Engineer: The target is a DUF1599 domain-containing protein from Brachyspira. Its largely helical site mixes acidic, basic and aromatic side chains, so a binder must cover greasy surface without stranding charges. How does this minibinder cope?

Target: MNTMNKEEQIKEWFNSLYEDFYIADITDIECLKSNIRSFKTNLKKQYKDFMAHNLKDLFMRSIGFLITKYKKDEYLILKQLETLLIKKNKDYNNSFDRTVDEYGYVVIAIRLEDKINRLNNLIKNNNEVKDESIEDTLLDIAGYSVLSLIYLENKELSND

Starting binder: MRIDPRSKSLDARLKSGKVVYFAFVVNKGLAQVQVEPLDDPADIAEVERILREAGGPGVEYDDPPEFENDPDDDDSVFNAVEAAVRR

Analyst: It lays strands and loops across the helices. All structures and changes in binding here are computed, not measured.

Engineer: Take R13Q, Y21F and D63Q. Binder R13 pairs with target D28, D63 grazes Y47, and Y21's side chain hydrogen-bonds to N35, H53, N54 and D57.

Analyst: This variant is predicted to weaken binding greatly, and its pose is uncertain. Losing the salt bridge or the hydroxyl may matter, but the edits cannot be separated.

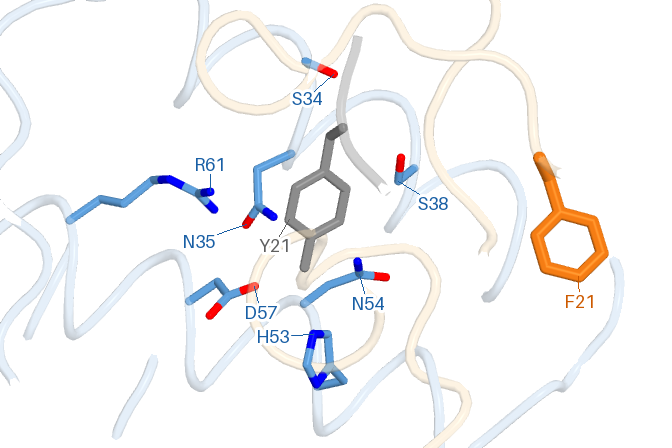
Y21F near target N35, H53 and D57, with the old side chain gray, the new orange and target residues blue. These views use one predicted model apiece and draw its polar contacts as dashes; the description keeps to bonds found in a majority of the models.

Engineer: What about R13Y, K18R, F24Y and E36Y? Besides the R13 pairing, binder K18 lies near like-charged target R37, F24 brushes H53, and E36 bonds to S34 and R37.

Analyst: They are predicted to weaken binding, with no reliable pose. Two salt-bridging side chains become neutral, which could explain it.

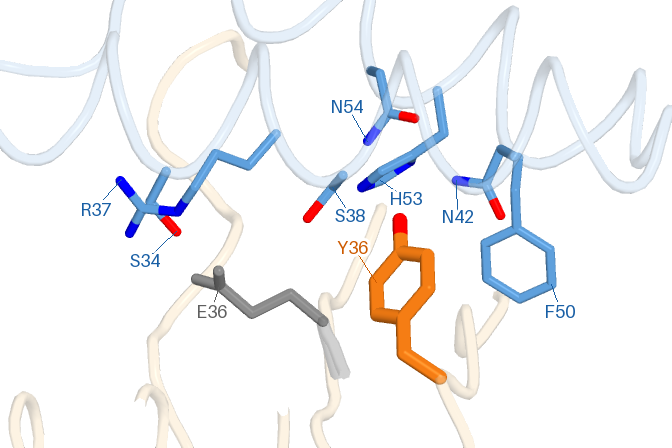
E36Y with target S34, R37 and S38.

Engineer: And S7A, K18Y, V19I and Y21M? Binder S7 skims target H53 and V19 rests on E30, with K18 and Y21 as before.

Analyst: The prediction is much weaker binding. No dependable pose emerges, so contacts cannot identify a cause.

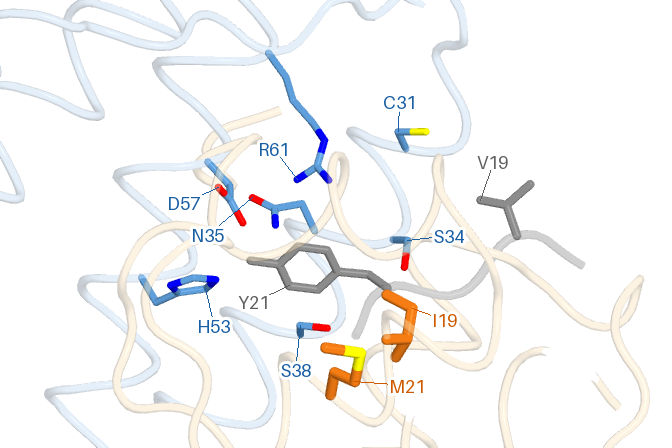
Y21M and V19I near target C31, S34 and N35.

Engineer: Suppose Y21M comes alone, replacing the ring that packs against target N35, S38, D57 and R61.

Analyst: It is predicted to strengthen binding greatly and becomes the parent. M21 lies against target C31 and N35, binder S7 gains a backbone hydrogen bond to K56, and K18 leaves R37. A slim, flexible side chain probably lets the sheet seat better, despite the lost hydrogen bonds. The previous failure therefore seems to involve the accompanying edits.

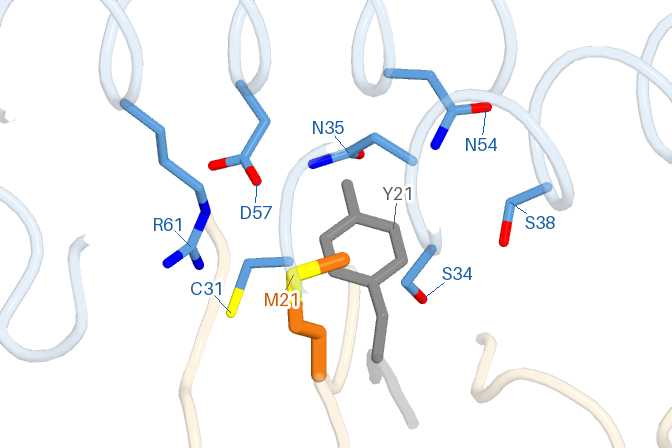
Y21M with target C31, N35, D57 and R61.

Engineer: How about I3V, P5L and E36P? Binder I3 now has no stable partner, P5 touches target D20, and E36 holds S34 and R37.

Analyst: Together they are predicted to weaken binding. V3 reaches target E153, L157 and S158, and L5 meets D49 and A52, but P36 makes no lasting contact. The new packing may not repay the lost polar bonds.

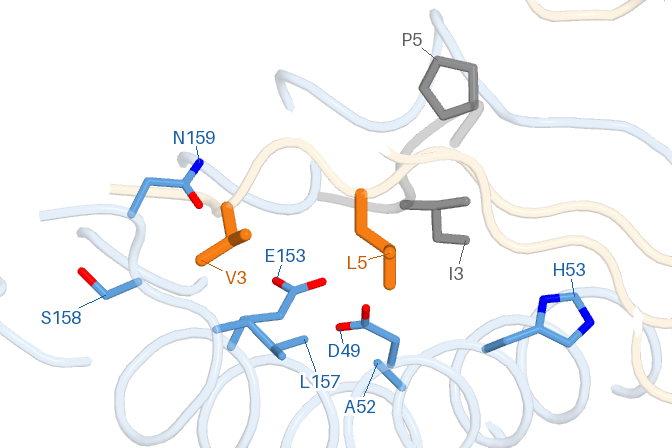
I3V and P5L near target D49, A52, E153 and L157.

Engineer: Consider R2H, D11N, A23Q and V25L. Binder R2 pairs with target D20 and D11 with R61, while A23 and V25 sit on F50.

Analyst: Predicted binding is about unchanged, so the parent stays. The pose shifts and both salt bridges go, but N11 hydrogen-bonds to target S34 and R61, and Q23 to S38 and N42. Q23 and L25 still cover F50. Gains and losses plausibly cancel.

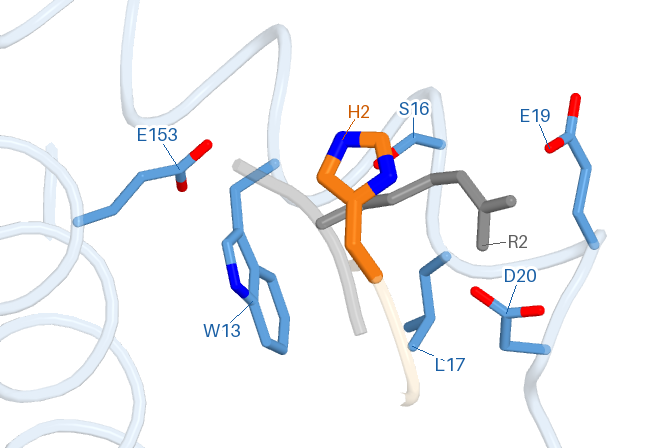
R2H near target S16 and D20.

Engineer: What does N27R do, where the asparagine hydrogen-bonds to target D49?

Analyst: It leaves predicted binding essentially level and is not kept. R27 forms a salt bridge with D49, perhaps worth little more than the old bond once the cost of shedding water is paid.

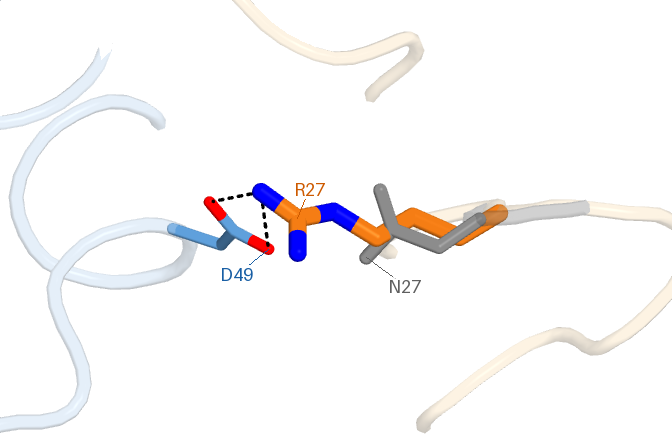
N27R with target D49.

Engineer: Then D4R, S9A, D11E and M21R? Binder D4 grazes target K56, S9 bonds to H53 and D57, D11 pairs with R61, and M21 touches C31 and N35.

Analyst: This set is predicted to weaken binding sharply. R4 pairs with target D20 and E11 retains R61, but A9 cannot make serine's side-chain bonds, and R21 brings positive charge beside R61. Either of those two changes could be costly.

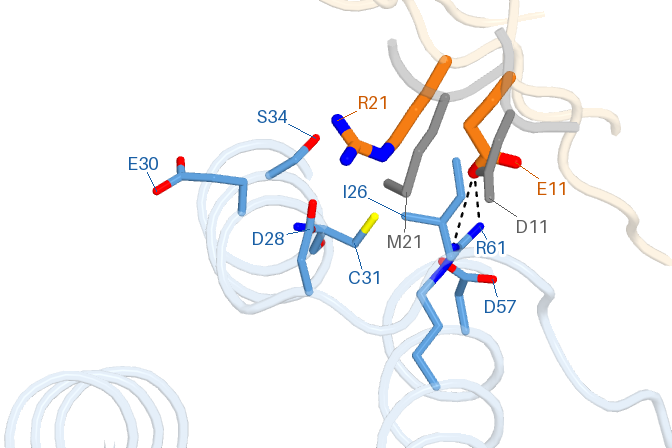
M21R and D11E near target I26, C31 and R61.

Engineer: What of I3V, R13Y, V19A and Q34F? Binder I3 and R13 lack steady partners, V19 brushes target I26 and C31, and Q34 bonds to N42 while touching F50.

Analyst: Binding is predicted to weaken substantially, and the placement is unreliable. Phenylalanine cannot keep the N42 hydrogen bond, which is one possible reason.

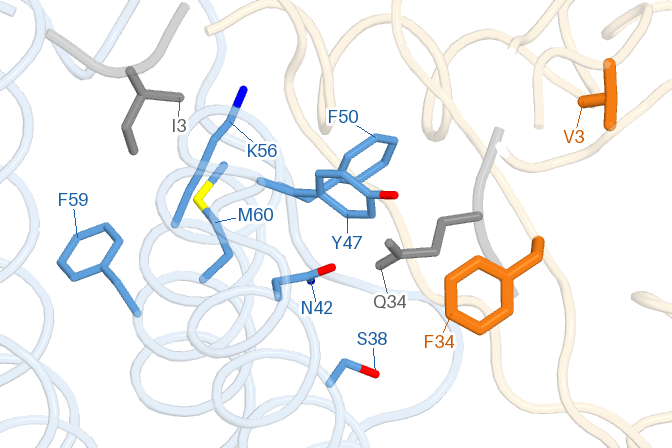
I3V and Q34F with target N42, F50 and M60.

Engineer: And V33E alone? The valine only skims target F50.

Analyst: That edit is predicted to weaken binding. E33 hydrogen-bonds to target S38, but the binder shifts: its V25 and N27 lose D49, and its Q32 loses F50. Despite new contacts elsewhere, accommodating the acid apparently disturbs a better arrangement.

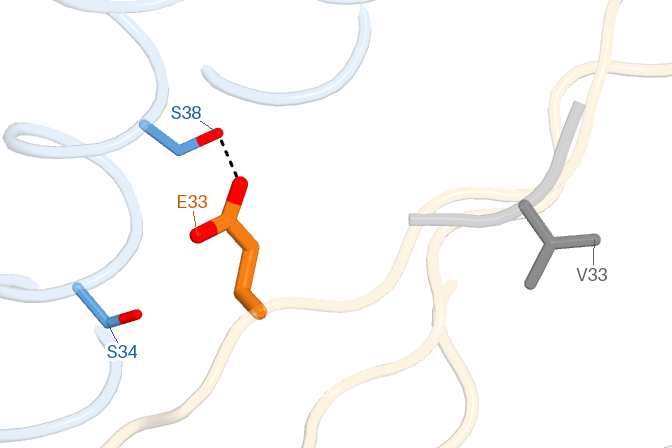
V33E with target S34 and S38.

Engineer: Take I3A, S7L, V25T and E36D. Binder I3 is loose, S7 bonds to target H53, V25 covers D49 and F50, and E36 reaches S34 and R37.

Analyst: These are predicted to weaken binding severely, leaving the pose in doubt. Removing a hydroxyl, making a greasy contact polar and shortening an acid could each contribute.

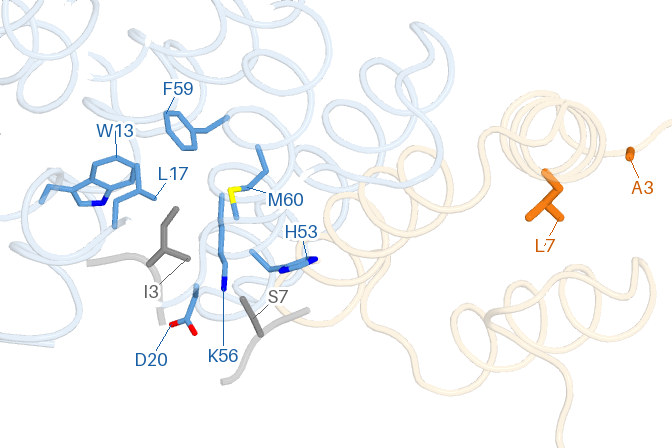
I3A and S7L near target H53, K56 and M60.

Engineer: What about D4L, V19R, N27R and P37E? Binder D4 grazes target K56, V19 brushes I26 and C31, N27 bonds to D49, and P37 has no regular partner.

Analyst: The combination is predicted to strengthen binding, and this variant becomes the parent. L4 nestles against target A52 and E153, R19 lies along I26 and pairs with D28, and R27 pairs with D49. E37 finds no partner. Since N27R alone made little difference, the leucine's packing and R19's charge match are plausible contributors, though neither is isolated.

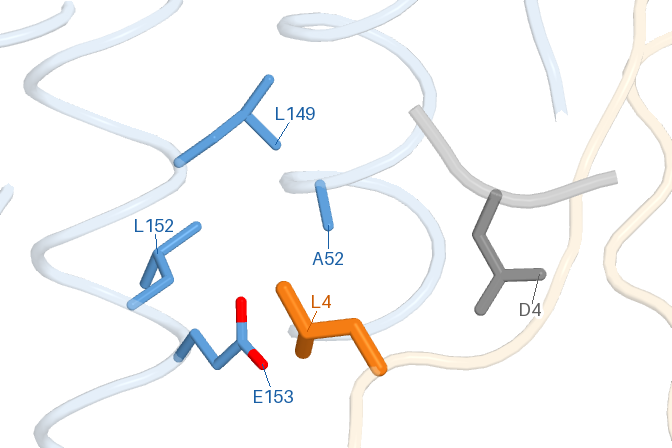
D4L with target A52, L149 and E153.

Engineer: Suppose we have M21Y, R27N, Q34K and E36Q. Binder M21 touches target N35, R27 pairs with D49, Q34 bonds to N42, and E36 pairs with R37.

Analyst: The variant is predicted to weaken binding markedly. Y21 meets target C31 and S34, and K34 lies on Y47 and F50, but both salt bridges and the N42 bond vanish. Those losses and the returning ring probably add up.

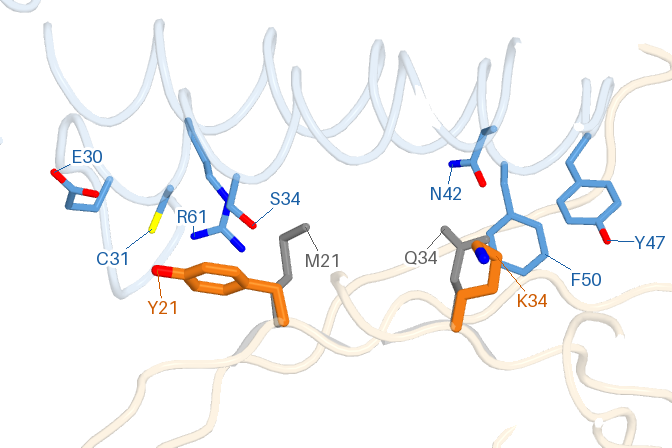
M21Y and Q34K near target C31, S34, Y47 and F50.

Engineer: And I3G, where the isoleucine only brushes target E153?

Analyst: Predicted binding hardly moves, and the parent stands. G3 skims target E156 and L157, and binder M21 slips off N35. The isoleucine seems to contribute little here.

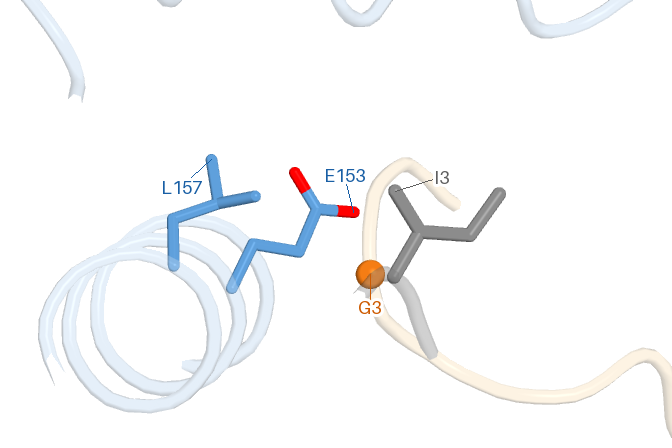
I3G with target E153 and L157.

Engineer: What if I3G comes with P65V and E82R? Neither binder P65 nor E82 has a steady target contact.

Analyst: These edits are predicted to strengthen binding and are kept. V65 and R82 also stay clear of the target. Binder D63 trades a hydrogen bond to target Y47 for a salt bridge with K45, while D62 loses its backbone bond to Y47 and M21 leaves N35. Replacing the proline might reposition the neighboring loop, but the contacts do not settle the cause.

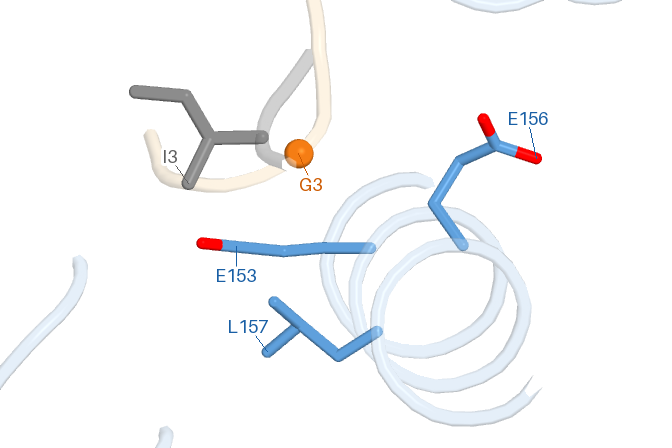
I3G near target E153, E156 and L157.

Engineer: Which design comes out best?

Analyst: That last variant, with a confidently modelled interface and much stronger predicted binding than the start. It carries I3G, D4L, V19R, Y21M, N27R, P37E, P65V and E82R.

Final binder: MRGLPRSKSLDARLKSGKRVMFAFVVRKGLAQVQVEELDDPADIAEVERILREAGGPGVEYDDPVEFENDPDDDDSVFNAVRAAVRR

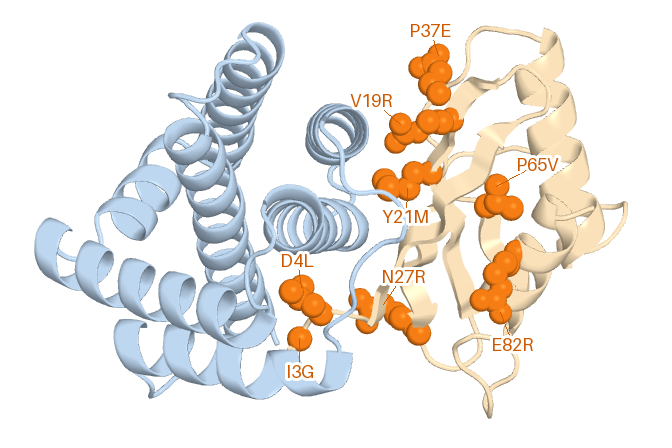
The final complex, with target pale blue, binder pale orange and changed side chains as orange spheres.

Engineer: So what does this target want?

Analyst: The predictions favor covering target F50 with binder A23, V25, Q32, Q34 and P64, and placing leucine at 4 against A52. Serines at 7 and 9 supply hydrogen bonds around H53, and Q34 supplies one to N42. Around these, charges are matched: binder acids at 11, 36 and 63 face target R61, R37 and K45, while arginines at 19 and 27 face D28 and D49. Many of these preferences rest on grouped edits.

The clearest is methionine over tyrosine at binder position 21, probably for fit, since M21 ends without a steady contact. The predictions argue against an aromatic ring or positive charge there, glutamate at 33, and giving up the polar bonds at 34 and 36.